A minibinder against a Chloroflexota CDP-paratose 2-epimerase

The binder covers a largely hydrophobic surface of CDP-paratose 2-epimerase from Chloroflexota, where a phenylalanine-rich loop and helix lie beside strands and a glycine-proline loop, with a few arginines among them.

Target sequence: MTTFSPPIIERLNGNVYQLTTQTIVNRSLEETFEFFARAENLNKITPPWLHFNIVSDTPIRMGVGTTIEYRLKIRGFPMKWVSEIPIWQPPYRFVDQQKSGPYRYWHHEHLLQKHDKDSTQVKDVVTYKVPFSRFTHALFVKRDLKKIFKYRQHSLRELLY

Starting binder: SEMEEEIEKILEMAEELEAAEAAGSDEFENPELAALSPVQKKYLKVMAIPLRKFLKKRRKKRQ

Predicted structure:
């Protein structure tokens, strides 16, 4: 039985899609959650071609109501993205969602579950709505997101070895 | 095709945005364009580039 799943994207309806991943990391549940609780670590699992930079002042206090501002380049063009945290349930679950950004909707649920004594299952469930035709998703957005989350999975396994 | 028609609608929206910016206007005839946030308008311009390229390539193959 495999506990690994590469990014899978399914269409829910209209222009709403869901991306899911499943990754096992070699850290305890508490250690794994602590990695995500340090917002600065987001840069370490985001692909270098996005030129990701957190703009919010450090230290960032993580919890319900926290907002995080960052900048990135999408296809070479600078974009500002603001996330907020509506759910913070250590060490099992948190949600970040787009407060301001290019998507009409972006909701990223992080689910952590003990796998073994010193390993953790990390699931990403991203529900998003593209602002344009479903054809822009099919032609470009789907591929871009798969590359980003494949990089994320690889980075998590390397960093949380 | 439906795909080409939808992409053309997106490109028309991007053209209206570019024209309005050149004129210093923030008023738009297309209600979908008017409803976009500043970041989403920027994203529209970003995506218009590869969409124009895609349509140009597709039309060359049909000739």
């Amino acid at each position: 039985m495999t506990t690994f799943s590469p990014p899978i994207i399914e269409r829910l309806n209209g222009n709403v899609y869901q991306l899911t991943t499943q990754t096992i990391v070699n850290r305890s549940l508490e250690e794994t959650f602590e990695f995500f609780a340090r917002a600065e670590n987001l840069n370490k699992i985001t692909p270098p071609w996005l030129h990701f930079n957190i703009v919010s002042d450090t230290p960032i206090r993580m919890g319900v109501g926290t907002t995080i501002e960052y900048r990135l380049k999408i296809r070479g063009f600078p974009m500002k993205w603001v996330s907020e945290i509506p759910i913070w349930q250590p060490p099992y679950r948190f949600v970040d969602q787009q407060k301001s950004g290019p998507y009409r909707y972006w909701h990223h649920e992080h689910l952590l579950q003990k796998h073994d004594k010193d390993s953790t299952q990390v699931k990403d469930v991203v529900t998003y709505k593209v602002p344009f035709s479903r054809f822009t998703h099919a032609l470009f957005v789907k591929r871009d997101l798969k590359k980003i989350f494949k990089y994320r999975q690889h980075s998590l396994r390397e960093l949380l070895y | 095709s439906e795909m080409e028609e939808e992409i053309e609608k997106i490109l028309e929206m991007a053209e209206e945005l570019e024209a309005a910016e050149a004129a210093g206007s923030d008023e738009f005839e297309n209600p979908e364009l008017a409803a976009l946030s500043p970041v989403q308008k920027k994203y529209l311009k970003v995506m218009a580039i590869p969409l124009r390229k895609f349509l140009k390539k597709r039309r060359k193959k049909r000739q």

All structures here are predicted, and every outcome comes from computing on those models rather than from measurement.

The binder has 63 residues, so any higher number belongs to the target. Its helix 1 lies against target Phe132 to Phe135, while helix 3 runs from Pro102 past Met79 and Phe77 to Leu139 and Phe140. Each mutant is built from and compared with the current lead, initially the starting binder, and its substitutions are dropped unless it takes the lead.

In p.Gln40Glu, the replaced glutamine rests on target Pro102 and hydrogen-bonds to the Tyr103 backbone. Predicted affinity falls. Glutamate gives up both contacts for a salt bridge with Arg104, apparently a poor trade.

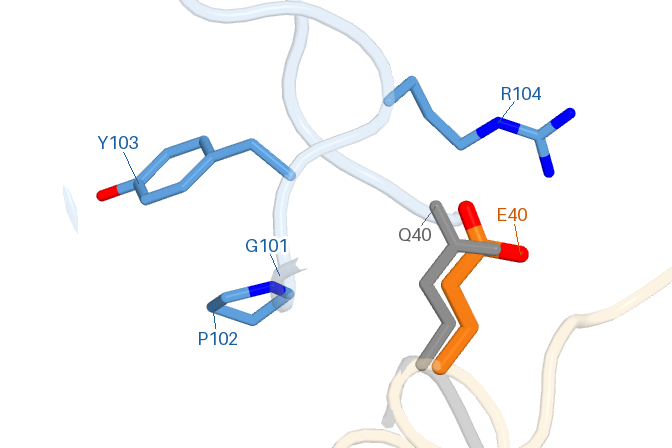
Substitution p.Gln40Glu, old side chain gray and new orange, with target Gly101 to Arg104 in blue. Here and below, any dashes link polar atoms that lie close in one sampled model; a bond that most other predictions lack is treated as absent in the text.

The mutant p.Met3Glu/p.Val39Thr alters a methionine lying on target Phe135 and a valine against Gly101 and Pro102. It is computed to be unfavorable. No reliable binding mode emerges, so contacts cannot explain the result, though both substitutions add polarity at nonpolar contacts.

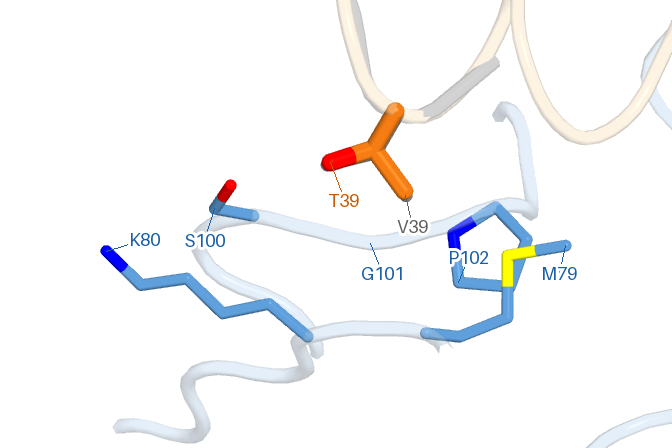
The p.Val39Thr site with target Met79, Gly101 and Pro102.

With p.Glu6Leu, which replaces a helix 1 glutamate touching target Phe135, predicted affinity falls sharply. Leucine might seem a natural partner for an aromatic ring, but the binder can no longer be placed with confidence, and the cause is unclear.

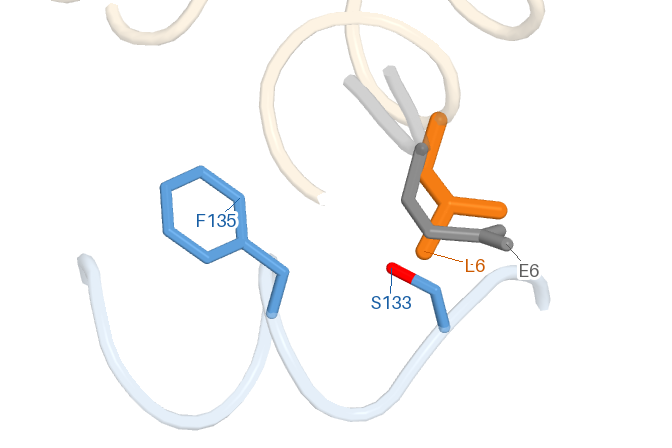
Substitution p.Glu6Leu beside target Ser133 and Phe135.

Substitution p.Met3Val shortens the methionine on target Phe135, and predicted affinity falls. Valine still meets the ring, but binder Ile10 loses Ser133. A β-branched residue may suit this helix less well.

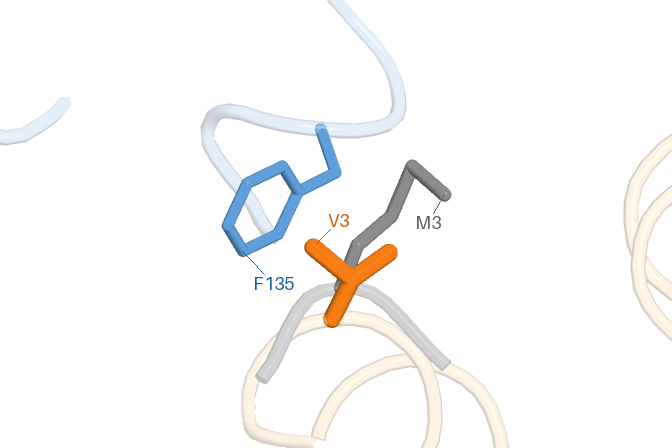
Substitution p.Met3Val next to target Phe135.

Neither helix 1 residue replaced in p.Glu4Asp/p.Lys9Arg touches the target consistently. Predicted affinity rises, and both substitutions enter the current lead. Arg9 hydrogen-bonds to the target Phe132 backbone, while Asp4 finds no lasting partner and Ile10 loses Ser133. Arginine's longer reach is the likelier cause, though it is not tested alone.

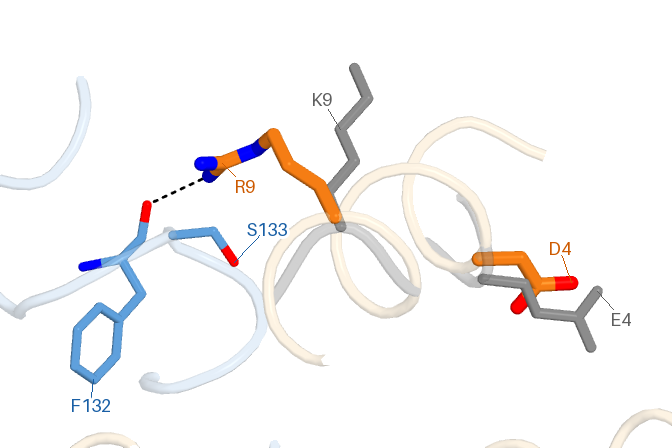
Substitutions p.Glu4Asp/p.Lys9Arg with target Phe132 and Ser133.

On helix 3, p.Ile49Val/p.Leu51Ile changes residues that lean on target Phe77 and Phe140, respectively. The pair is computed to be strongly unfavorable. Val49 loses Phe77, Ile51 only grazes Thr136 and Leu139, and binder Tyr43 leaves Phe132. Packing gained elsewhere seemingly cannot replace these aromatic contacts.

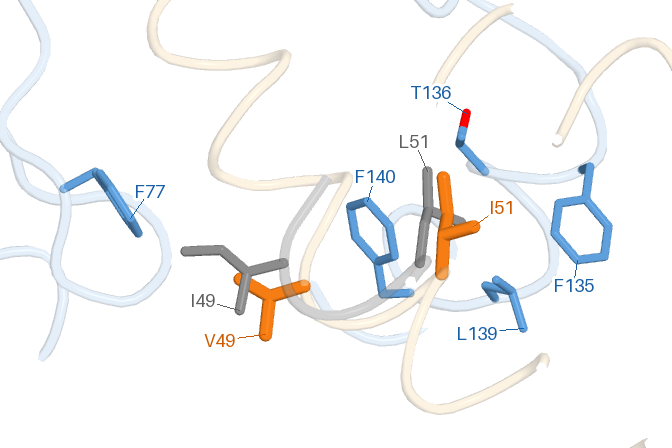
Substitutions p.Ile49Val/p.Leu51Ile among target Phe77, Thr136, Leu139 and Phe140.

In p.Leu44Val/p.Ile49Asp, the original leucine contacts target Phe132 and the isoleucine Phe77. Predicted affinity falls steeply. Val44 keeps its partner, but Asp49 does not, and the hydrogen bonds from binder Arg9 and Gln40 disappear, as does the salt bridge from Glu32 to target Arg104. A carboxylate is probably poor cover for Phe77, although either substitution could contribute.

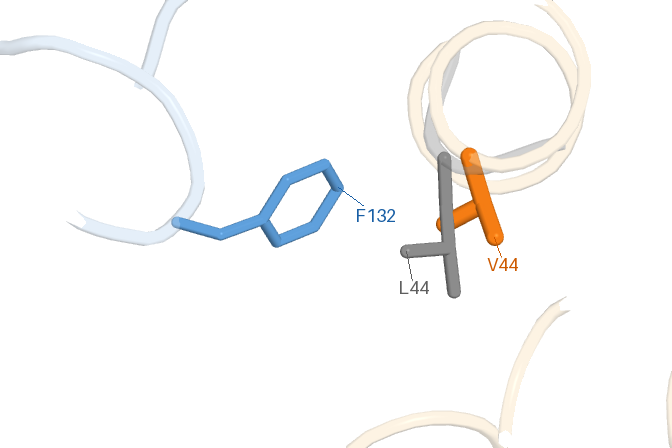
The p.Leu44Val site against target Phe132.

Binder Tyr43 nestles among target Ile74, Met79, Pro102, Pro131 and Phe132, and p.Tyr43Val is computed to be unfavorable. Valine no longer reaches Ile74 or Pro131, suggesting that it underfills this hydrophobic hollow.

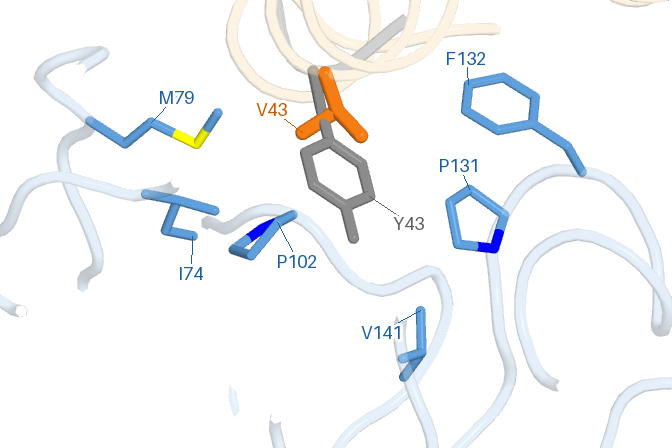
Substitution p.Tyr43Val amid target Ile74, Met79, Pro102, Pro131 and Phe132.

The pair p.Glu6Lys/p.Ile10Pro replaces residues lying on target Phe135 and Phe132, respectively. There is a large fall in predicted affinity. Lys6 keeps Phe135 but brings positive charge near Arg134, Pro10 merely brushes Thr136, and binder Glu2 and Arg9 lose their contacts. Charge repulsion and a proline-distorted helix are both plausible causes.

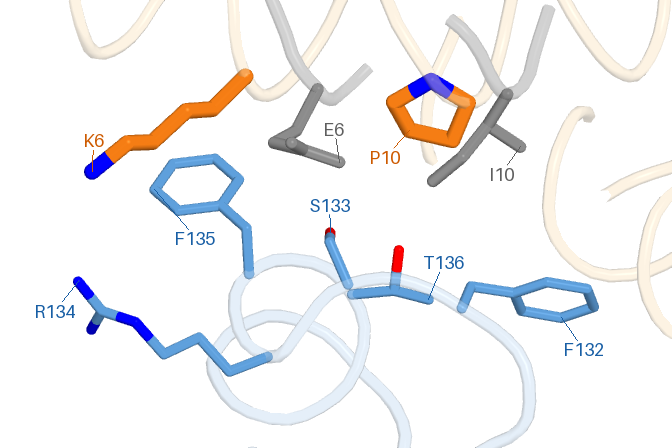
Substitutions p.Glu6Lys/p.Ile10Pro along target Phe132 to Thr136.

In p.Met3Leu/p.Gln40Met, the methionine on target Phe135 changes along with the glutamine that engages Pro102 and the Tyr103 backbone. The computed effect is very unfavorable. Leu3 still touches Phe135 and Met40 lies against Pro102 and Arg104, but the hydrogen bond is gone. Glutamate at 40 also loses that bond, which hints that the amide matters.

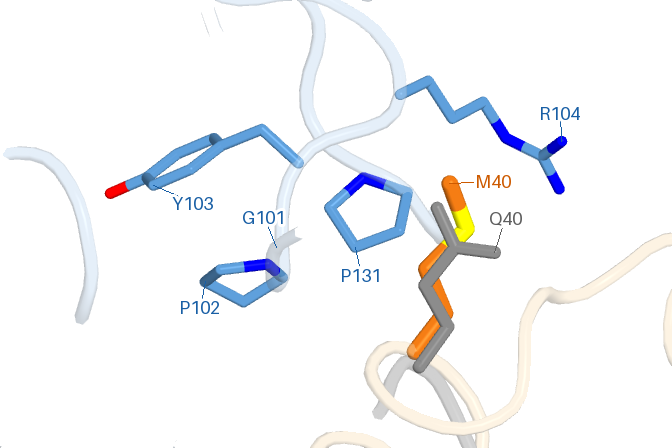
The p.Gln40Met site with target Pro102, Tyr103 and Arg104.

Both glutamates replaced in p.Glu2Asn/p.Glu6Val touch target Phe135, and Glu2 also forms a salt bridge with Arg134. Predicted affinity falls. Val6 stays on the ring, but Asn2 hardly reaches it, and the salt bridge and Arg9's hydrogen bond vanish. Negative charge here may help position helix 1.

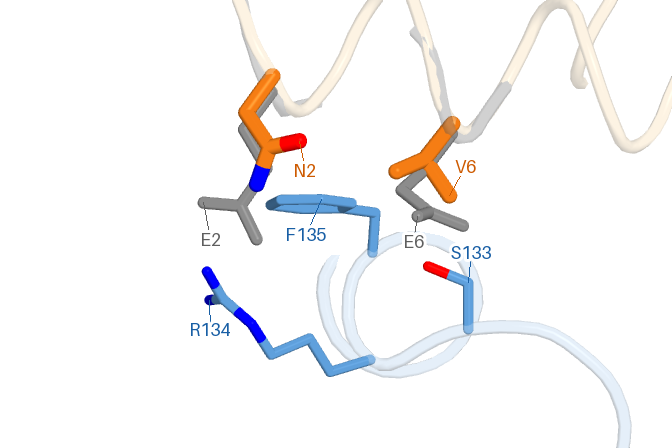
Substitutions p.Glu2Asn/p.Glu6Val near target Ser133, Arg134 and Phe135.

The mutant p.Phe28Tyr/p.Leu51Phe changes a loop residue with no persistent target contact and a leucine resting on target Phe140. It is computed to be favorable and becomes the current lead. Tyr28 stays off the interface, whereas Phe51 spreads across Phe135, Thr136, Leu139 and Phe140. The broad ring probably covers this target helix better, although a contribution from Tyr28 cannot be excluded.

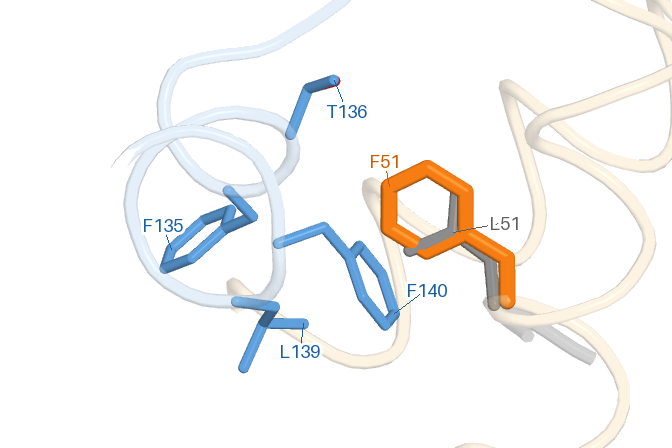
The p.Leu51Phe site facing target Phe135, Thr136, Leu139 and Phe140.

With p.Val39Thr/p.Phe51Leu, the valine on target Gly101 and Pro102 becomes threonine, and the ring spanning the target helix reverts to leucine. Predicted affinity falls. Thr39 keeps valine's partners, while Leu51 reaches only Phe140. Reduced coverage is a likely cause, possibly alongside the added hydroxyl.

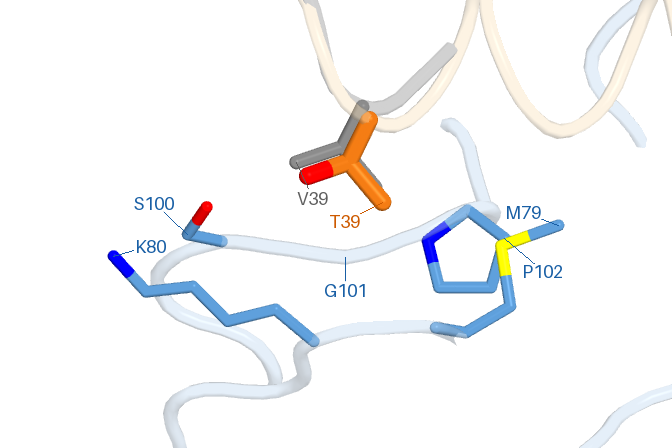
The p.Val39Thr site near target Ser100, Gly101 and Pro102.

In p.Tyr43Trp/p.Phe54Trp, tryptophans replace the tyrosine in the hollow by target Met79 and Phe132, and the phenylalanine on Leu139. The result is computed to be highly unfavorable. The modelled complex is too uncertain to read contacts from, so crowding of the hollow is only a guess.

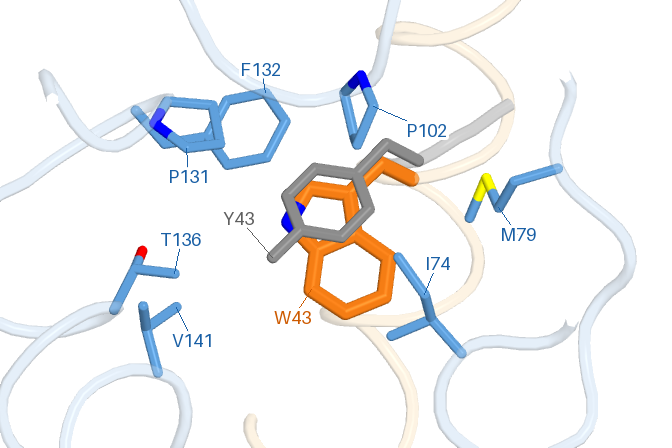
The p.Tyr43Trp site among target Ile74, Met79, Pro102 and Phe132.

Made alone, p.Val39Thr changes only the residue against target Gly101 and Pro102. Predicted affinity falls. The contacts are unchanged and do not explain this, but threonine has nearly valine's shape, so the cost may lie in partly burying a hydroxyl.

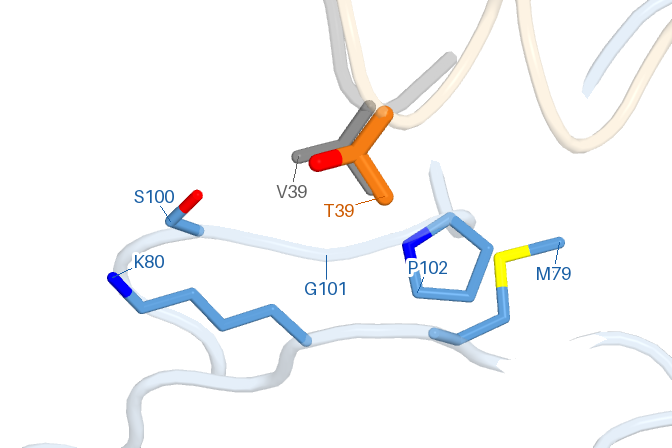
Substitution p.Val39Thr beside target Lys80, Gly101 and Pro102.

Substitution p.Pro50Leu replaces a helix 3 proline that touches target Phe140. Predicted affinity rises, and the current lead takes on Leu50. It keeps Phe140 and adds packing against Arg75, while binder Met47 shifts from Phe140 to Thr136. Longer nonpolar reach and a more regular helix may both help.

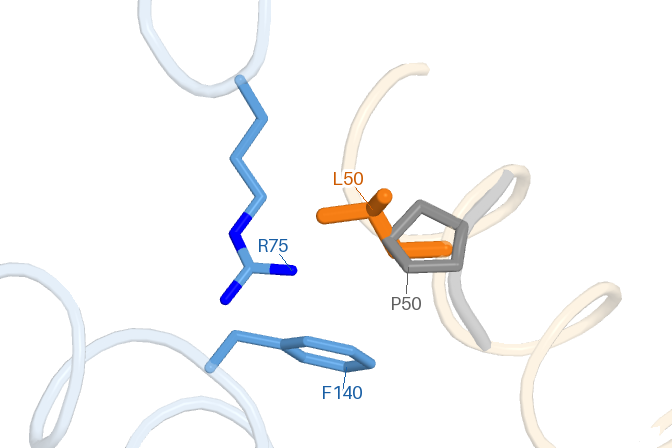
Substitution p.Pro50Leu with target Arg75 and Phe140.

For p.Val46Tyr, which enlarges a residue sitting on target Phe77, predicted affinity is about unchanged, and the current lead keeps valine. Tyr46 retains Phe77, adds Pro78 and Met79, and hydrogen-bonds to the Pro78 backbone. Meanwhile binder Val39 loses Pro102, Tyr43 loses Ile74 and Leu50 trades Arg75 for Phe77, so gains and losses appear to cancel.

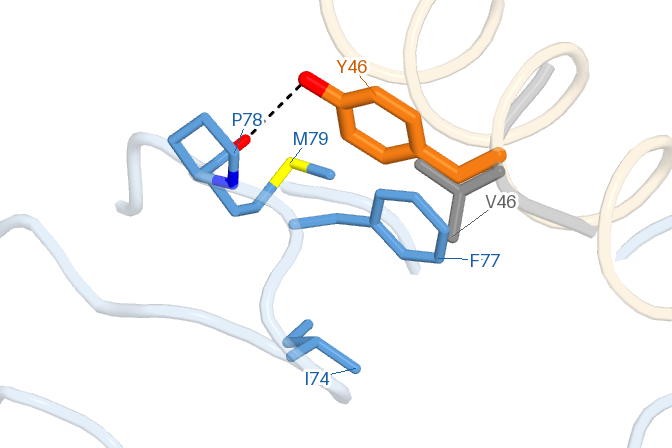
Substitution p.Val46Tyr alongside target Ile74, Phe77, Pro78 and Met79.

The glutamate replaced in p.Glu2Trp pairs with target Arg134 and touches Phe135. This substitution is computed to be unfavorable. Tryptophan lies against both residues, but that packing apparently does not repay the lost salt bridge.

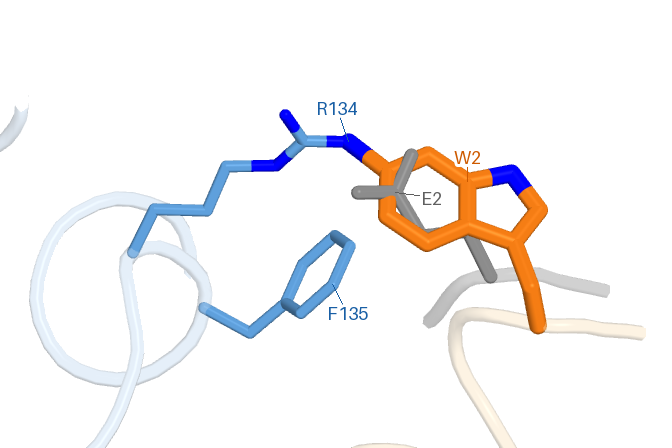
Substitution p.Glu2Trp by target Arg134 and Phe135.

The best design overall carries p.Glu4Asp/p.Lys9Arg/p.Phe28Tyr/p.Pro50Leu/p.Leu51Phe. Its predicted affinity is far above that of the start, and its interface is modelled with confidence.

Final sequence: SEMDEEIERILEMAEELEAAEAAGSDEYENPELAALSPVQKKYLKVMAILFRKFLKKRRKKRQ

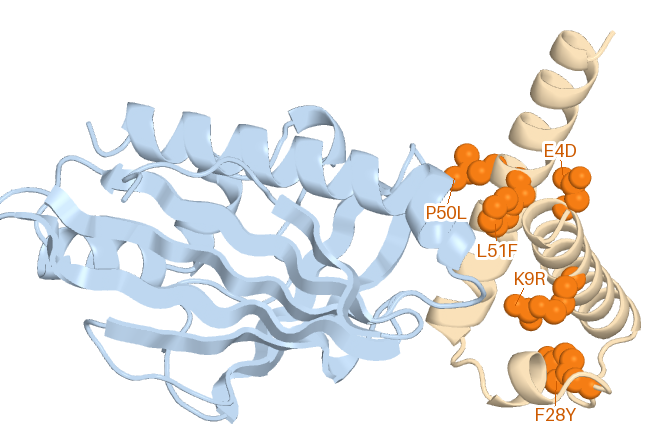
The final complex, with the target pale blue, the binder pale orange and the substituted side chains as orange spheres.

The predictions favor a binder whose helix 3 covers the target's nonpolar surface with well-fitted hydrophobic side chains: valine at 39 on Gly101 and Pro102, tyrosine at 43 in the hollow, isoleucine at 49 on Phe77, leucine at 50 against Arg75 and Phe140, and phenylalanine at 51 across the target helix. On helix 1 they favor methionine at 3 and glutamate at 6 beside Phe135. The preferred polar anchors are glutamate at 2 for target Arg134, arginine at 9 for the Phe132 backbone and glutamine at 40 for the Tyr103 backbone. The evidence for positions 9, 49 and 51 comes only from paired substitutions.

The predictions disfavor removing the glutamates near target Arg134, placing proline in the contact helices, adding polarity at 39 or 49, and shrinking 43, 49 or 51. Extra bulk is no general remedy, since tyrosine at 46 brings no computed gain, and tryptophan at 2, or at 43 and 54 together, lowers predicted affinity.